# Tuning a helical minibinder against an exonuclease domain-containing protein

The target, an exonuclease domain-containing protein (possibly a single domain of it): MAKEILIIDIETTNFLKEGGSIVEVGMVALDLESGVTKIIFDSLCREKILTGRHREPPFGWIFKNSDLTVEEVREAPDFDSLRAEIQSIINAYPLGATAYNRSFDFDFLESRSLSFPKKLPCPMLLCTDICKIPSPYRYKDYKWPKVEEAWDYFFPDHPYDEKHRGADDALHEAKIVYELYKQGQFVV

The starting binder, 64 residues long: MKYTEKEKKEYLKDFEKFADIYENYVLFYGLEKPTAEQIRHILRLYFSNERAIEFIFEYIMEQI

Predicted complex (target, then binder):
């Protein structure tokens, strides 16, 4: 049996506390022995009818910063119709799951009645002390790296422009996790 | 505005809770710089004590 973990990325209209909606879910399996990544789940989703506020910031941020449109989300499957499949996939990876900035994604998904039997470390927080990007604030030494910044640290010869799309982001995030794992920084 | 030593200790603990929340907002919006108005908005989502809000706001503004 391959040693596989799950890397999850969601896209949202805003923060959970701001009343954001999940609009896309991507899930990637990472084989810890080979580093091979595989898309396991890739779907848009709709939770509530998007309104005019979603065409403008702040609720329109995802639509201004990716190729995703309000119209595509309106036509997507209801999140409720996907929940059981998403949970079944999560449960199929007993070694665990994580997400880049794990608390953001997992708080959203848990608020929608999904559960994570095993939560792996947050790769963003691990990257913070590795990438050592100076914080603009005196209360901390290093800022949290964006996926693109962590990517540039590990793969400086292979530039990546983040698309803000679930499965594509999850693929790149999984490659970052594998680099952390190879360096002994990511404990399973 | 003047704060007691007890208040300073309490409000710095509140700032520690807020720092991660603030960092998430910075990360999500792909930061330029949050405006003073945005910072106060985020603070009021998580705190109701106006003295704490003002302390944390002033502390953040001194850090940038």
């Amino acid at each position: 049996m391959a040693k596989e973990i799950l890397i999850i990325d969601i896209e949202t209209t805003n923060f959970l506390k701001e009343g954001g909606s999940i609009v896309e879910v991507g899930m990637v399996a990472l084989d810890l022995e080979s580093g091979v990544t595989k898309i396991i789940f890739d779907s848009l989703c709709r939770e509530k009818i998007l309104t005019g506020r979603h065409r403008e910031p702040p609720f329109g941020w995802i639509f201004k910063n990716s190729d995703l449109t309000v119209e595509e989300v309106r036509e997507a499957p209801d999140f409720d119709s996907l929940r059981a499949e998403i949970q079944s996939i999560i449960n199929a990876y007993p070694l665990g799951a994580t997400a880049y900035n794990r608390s953001f994604d997992f708080d959203f998904l848990e608020s929608r009645s999904l559960s994570f039997p095993k939560k792996l470390p947050c790769p963003m927080l691990l990257c913070t002390d590795i990438c050592k990007i100076p914080s603009p604030y005196r209360y901390k030494d290093y800022k949290w790296p964006k996926v693109e910044e962590a990517w540039d640290y590990f793969f400086p010869d292979h530039p990546y422009d983040e698309k803000h799309r679930g499965a594509d982001d999850a693929l790149h995030e999984a490659k970052i996790v594998y680099e952390l794992y190879k360096q002994g920084q990511f404990v399973v | 505005m003047k704060y007691t030593e007890k208040e300073k200790k309490e409000y710095l603990k509140d700032f520690e809770k807020f720092a991660d929340i603030y960092e998430n907002y910075v990360l999500f919006y792909g930061l330029e710089k949050p405006t003073a108005e945005q910072i106060r908005h985020i603070l009021r989502l998580y705190f109701s004590n106006e003295r704490a809000i003002e302390f944390i706001f002033e502390y953040i503004m001194e850090q940038i």

At the site, the binder's helix 1 lies across target F15, N101, F104, W144 and K146. Helix 2 meets target K17 and E18, while helices 1 and 3 share the target loop carrying Y137 and Y139.

All structures and outcomes here are computed predictions, with no binding measurements behind them. Each mutant is made from the best design so far, and every edit is in the binder.

## The central helix and its flanking contacts

Q: What does L45→D do in helix 2?

A: It is predicted to be deleterious. Leucine rests against target E18, and aspartate might repel that carboxylate. The mutant cannot be placed reliably on the target, so this explanation is tentative. L45 stays.

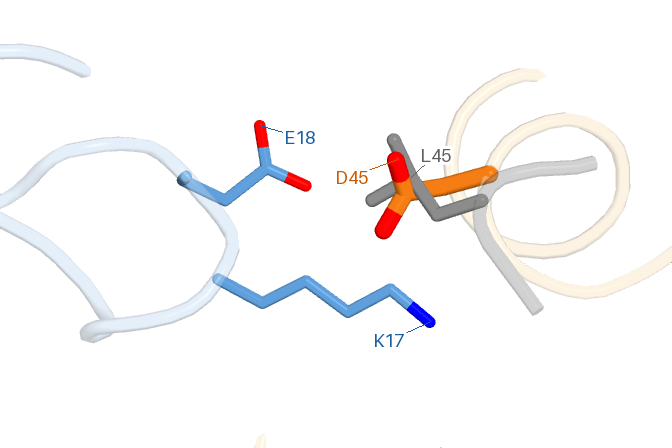
L45→D beside target K17 and E18, with the old side chain gray, the new one orange and target residues blue. Here and below, any dashes link polar atoms that lie close in one sampled model; a bond that most other predictions lack is treated as absent in the text.

Q: How does F28→Y in helix 1 fare?

A: It is far superior by the score and is carried forward. The ring keeps its packing with target F15 and F104, trades target N14 for W61, and hydrogen-bonds to target N101. A backbone hydrogen bond to target W61 also appears, and binder L27 now meets target W144. The added hydroxyl probably suits a spot that is both aromatic and polar.

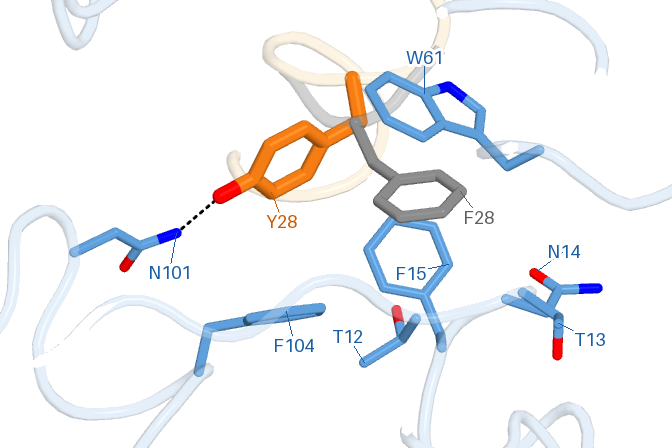
F28→Y among target F15, W61, N101 and F104.

Q: What follows from I60→M in helix 3?

A: The predicted effect is positive, and M60 joins Y28 in the best design so far. Isoleucine touches target Y137, whereas methionine lies against target Y139, as binder A19 now does too. The longer, unbranched side chain may fit this loop more easily.

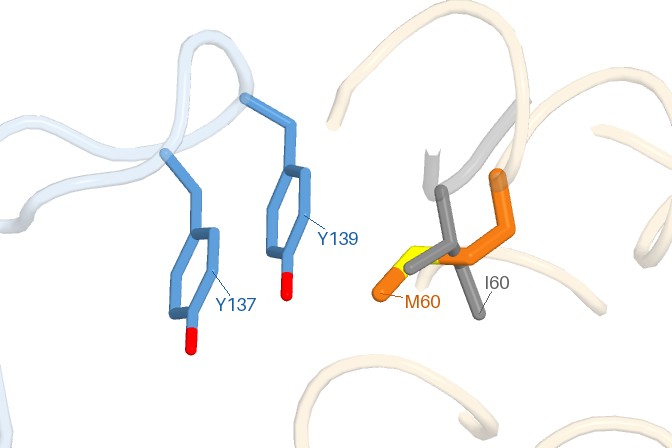
I60→M with target Y137 and Y139.

Q: And Q63→L, at the end of helix 3?

A: It is predicted to be neutral, so Q63 stays. Leucine keeps the contact with target Y139 and adds target R138, to no evident advantage.

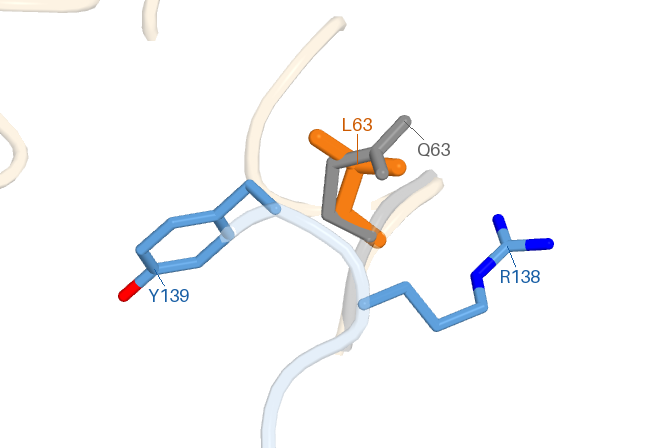
Q63→L beside target R138 and Y139.

Q: How does M60→Y compare in the same helix?

A: It is level by the score, and M60 remains. Both side chains lean on target Y139, so a ring apparently offers nothing beyond what methionine supplies.

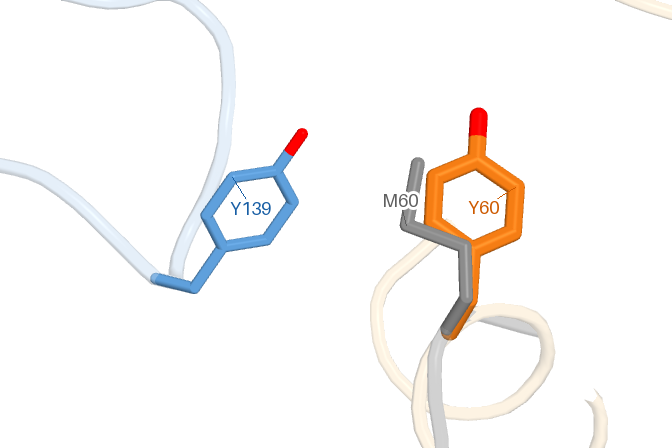
M60→Y next to target Y139.

## The face of helix 1

Q: What is the effect of E23→D?

A: The predicted effect is neutral, and E23 is retained. The shorter acid preserves the salt bridge with target K140 and the packing on target W144. Its hydrogen bond moves from that tryptophan's backbone to target Y139, which may be an even trade.

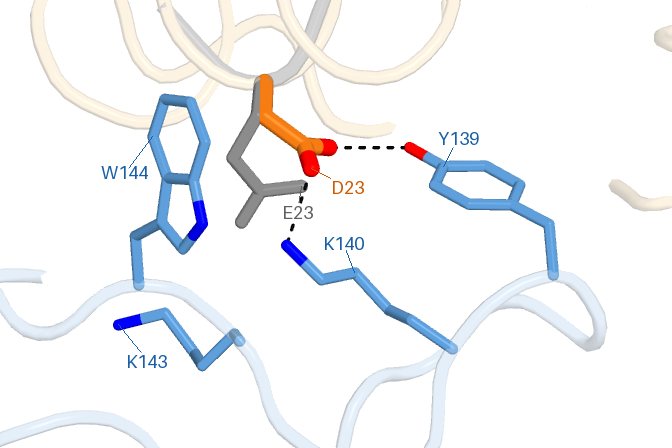
E23→D with target Y139, K140 and W144.

Q: What happens with L27→D?

A: It is predicted to be strongly deleterious and is dropped. Leucine lies against target W144 and K146, but aspartate reaches only the lysine and forms no salt bridge. The indole and the lysine's hydrocarbon stem probably call for a nonpolar partner, despite the nearby positive charge.

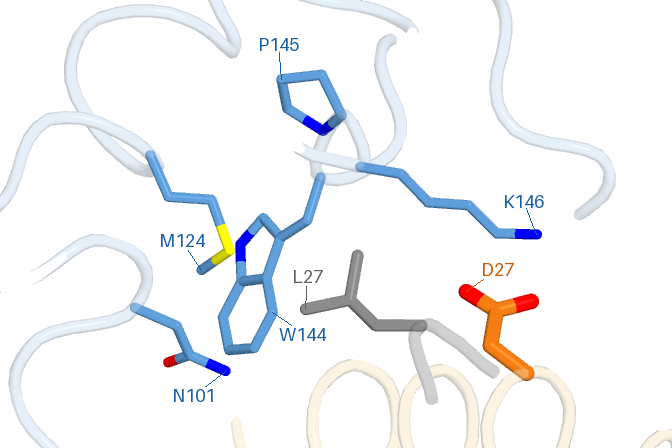
L27→D near target N101, W144 and K146.

Q: How does Y25→W turn out?

A: This mutant is far inferior by the score. Tyrosine contacts target F15 and E18 and hydrogen-bonds to the glutamate. Tryptophan retains only target F15, which binder N24 no longer touches. The larger ring seems unable to present its own donor to the acid.

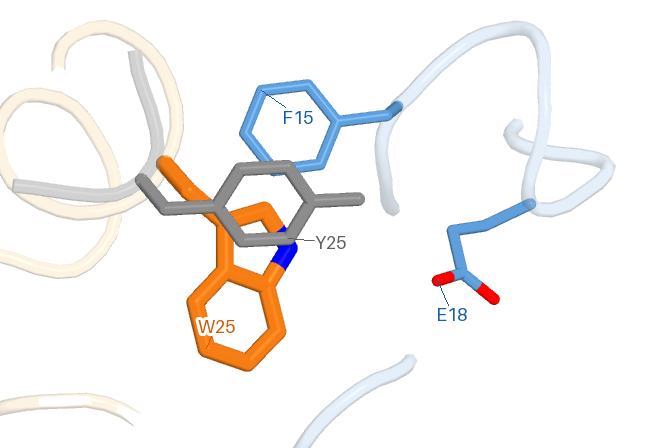
Y25→W beside target F15 and E18.

Q: What about Y25→I?

A: The predicted effect is strongly negative, so Y25 stays. Isoleucine also keeps target F15 and loses target E18. Hydrogen bonds from binder Y22 and Y28 to target Y137 and N101, respectively, disappear too, suggesting a disturbance along the helix.

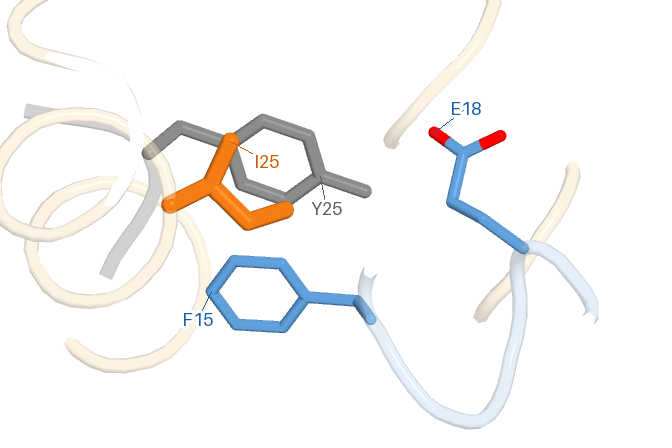
Y25→I with target F15 and E18.

## Around the rim and the center

Q: What does I53→R do in helix 3?

A: It is predicted to be neutral and is not adopted. Neither side chain makes a lasting contact with the target, which may explain the tolerance. Meanwhile, binder Y28 switches its hydrogen bond from target N101 to the backbone of target T12.

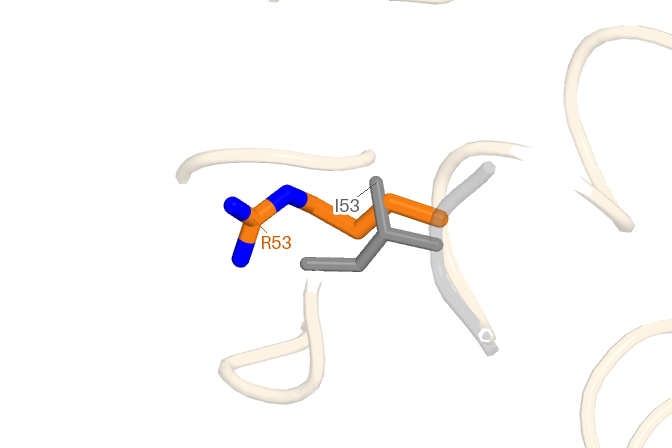
I53→R, with no target residue close enough to draw.

Q: How does N24→W in helix 1 compare?

A: It is inferior by the score, and N24 remains. Tryptophan keeps asparagine's contacts with target F15 and N101 and adds target S103, F104 and W144. However, binder Y28 exchanges target N101 for other partners, and binder E23 loses its packing with target K140. The bulk may unsettle its neighbors, so extra contacts need not mean a better design.

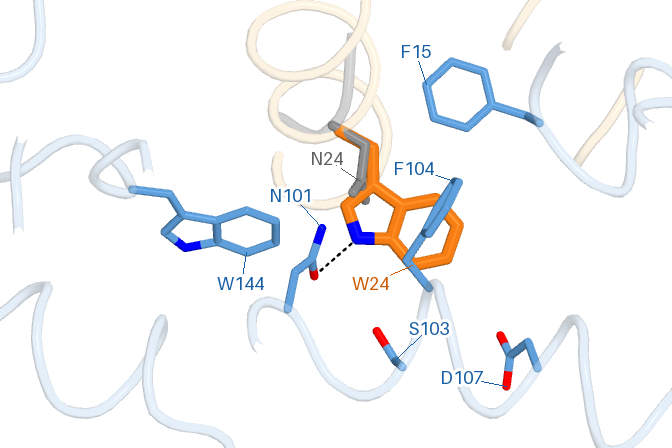
N24→W among target F15, N101, S103, F104 and W144.

Q: What comes of F15→V, earlier in the binder's helix 1?

A: The score is essentially unchanged, and phenylalanine is kept. Valine gives up the ring's contact with target Y139, while binder E23 gains a hydrogen bond to that tyrosine. The lost packing appears either dispensable or compensated.

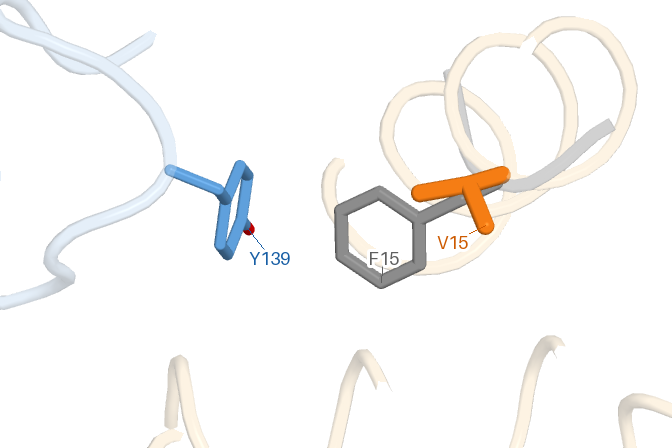
Binder F15→V near target Y139.

Q: What is the effect of Y25→F in helix 1?

A: It is predicted to be deleterious, so Y25 stays. The ring still meets target F15, but both the hydrogen bond and the packing with target E18 vanish. Only the hydroxyl is removed, and all three replacements lose that glutamate, which points to the hydroxyl's bond as a real contributor in the model.

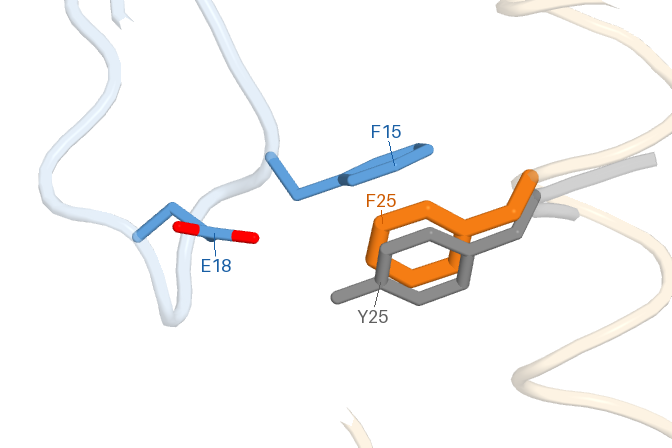
Y25→F alongside target F15 and E18.

Q: How does Q63→E fare in helix 3?

A: Its predicted effect is neutral, leaving Q63 in place. Glutamate maintains the packing with target Y139 and adds a salt bridge to target R138. A charge pair so near the binder's end may be too exposed to water to add much.

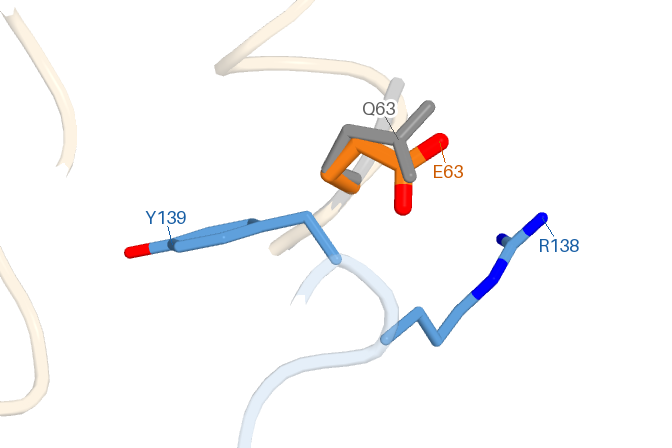
Q63→E with target R138 and Y139.

## The surface around target F15 and N101

Q: What does Y28→H do in helix 1?

A: It is about equal by the score, and Y28 is retained. In the best design so far, tyrosine sits against target F15 and F104 and hydrogen-bonds to target N101. Histidine reproduces all of this, suggesting that a smaller polar ring can serve.

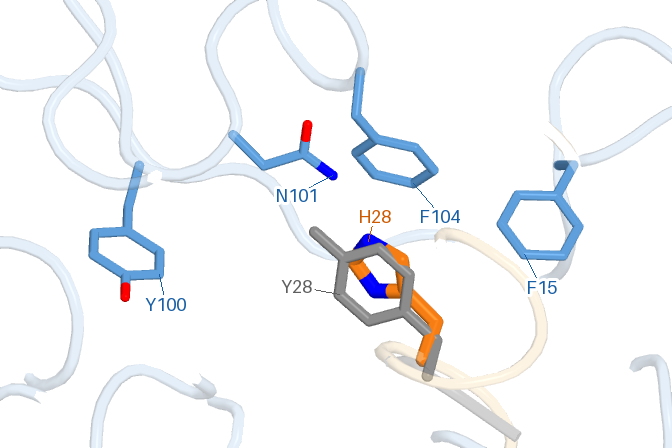
Y28→H among target F15, Y100, N101 and F104.

Q: And Y28→W?

A: The predicted effect is negative, so tyrosine stays. Tryptophan keeps target F15 and engages target W61, but loses target F104 and N101. Of the four rings tried here, the favored two combine modest size with a polar group, whereas phenylalanine lacks that group and tryptophan may be too large.

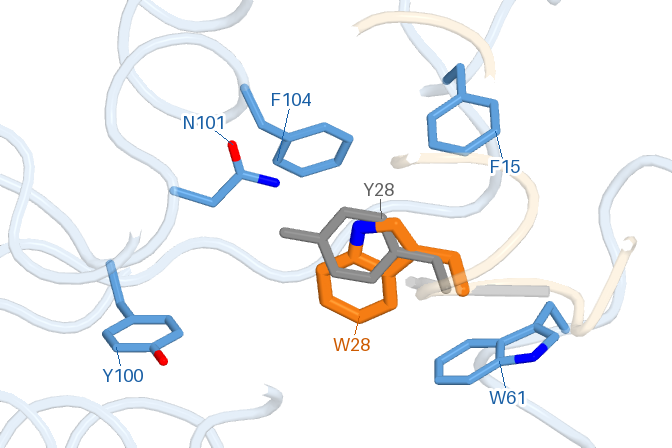
Y28→W with target F15, W61, N101 and F104.

Q: What follows from L27→S, one position earlier?

A: This mutant is far inferior by the score and is set aside. Serine loses leucine's contact with target W144 and only grazes target K146. Since uncharged serine suffers as aspartate does, lost hydrophobic packing is a likelier shared cause than charge.

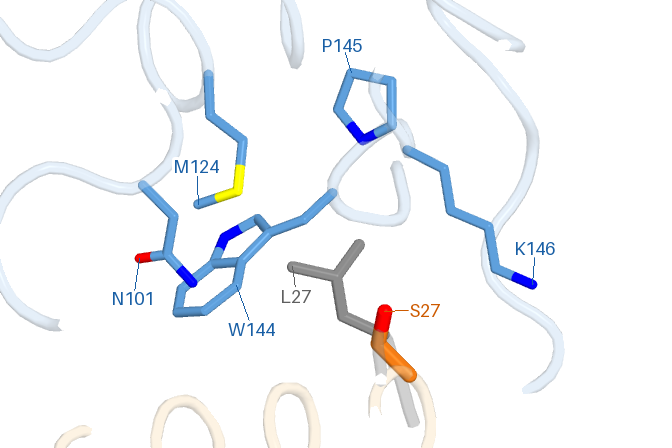
L27→S near target N101, W144 and K146.

Q: How does Y46→V in helix 2 turn out?

A: It is predicted to be strongly deleterious, and Y46 stays. Tyrosine rests against target K17, while valine has no stable target contact. Binder Y28 also shifts its hydrogen bonding from target N101 to T12 and N14. The ring may brace this flank, though the contacts alone do not explain so large an effect.

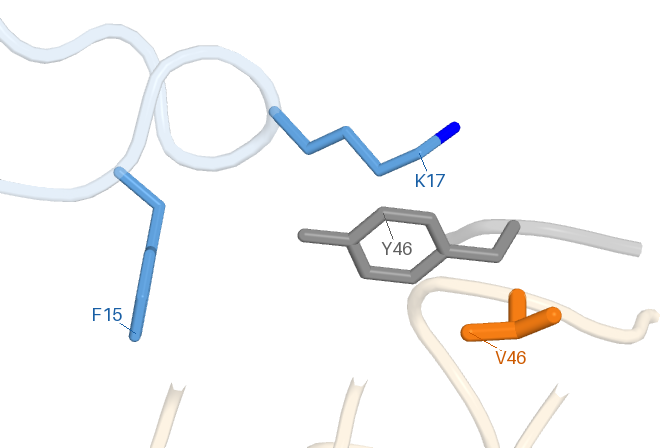
Y46→V beside target F15 and K17.

## The whole interface

The best design overall carries F28→Y and I60→M and is far superior to the start by the score, with a confidently predicted interface.

Its sequence: MKYTEKEKKEYLKDFEKFADIYENYVLYYGLEKPTAEQIRHILRLYFSNERAIEFIFEYMMEQI

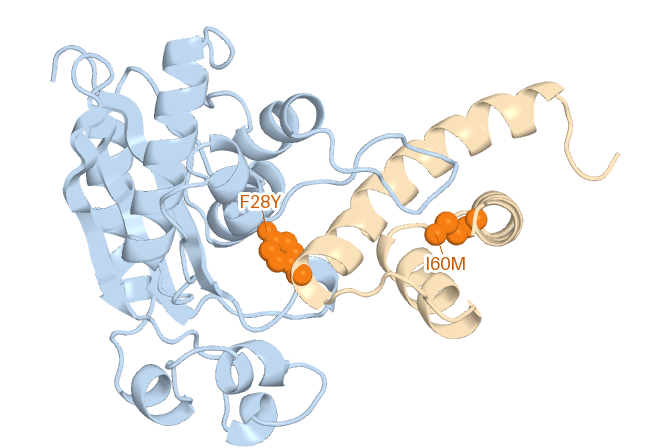
The final complex, with the target pale blue, the binder pale orange and the side chains changed by F28→Y and I60→M as orange spheres.

The predictions favor an interface carried by binder positions 25, 27 and 28. They call for tyrosine at 25 to span target F15 and E18, and a hydrophobic side chain such as leucine at 27 against target W144 and K146. At 28, tyrosine or histidine can pair aromatic packing with a hydrogen bond. On the binder's flanks, they favor leucine at 45 by target E18, tyrosine at 46 by target K17, and methionine or tyrosine at 60 by target Y139.

Either acid suits binder position 23 opposite target K140, and binder positions 15, 53 and 63 tolerate the replacements tried. The predictions disfavor small polar residues at 27, losing the tyrosine at 25, aspartate at 45, valine at 46, and tryptophan at 24, 25 or 28.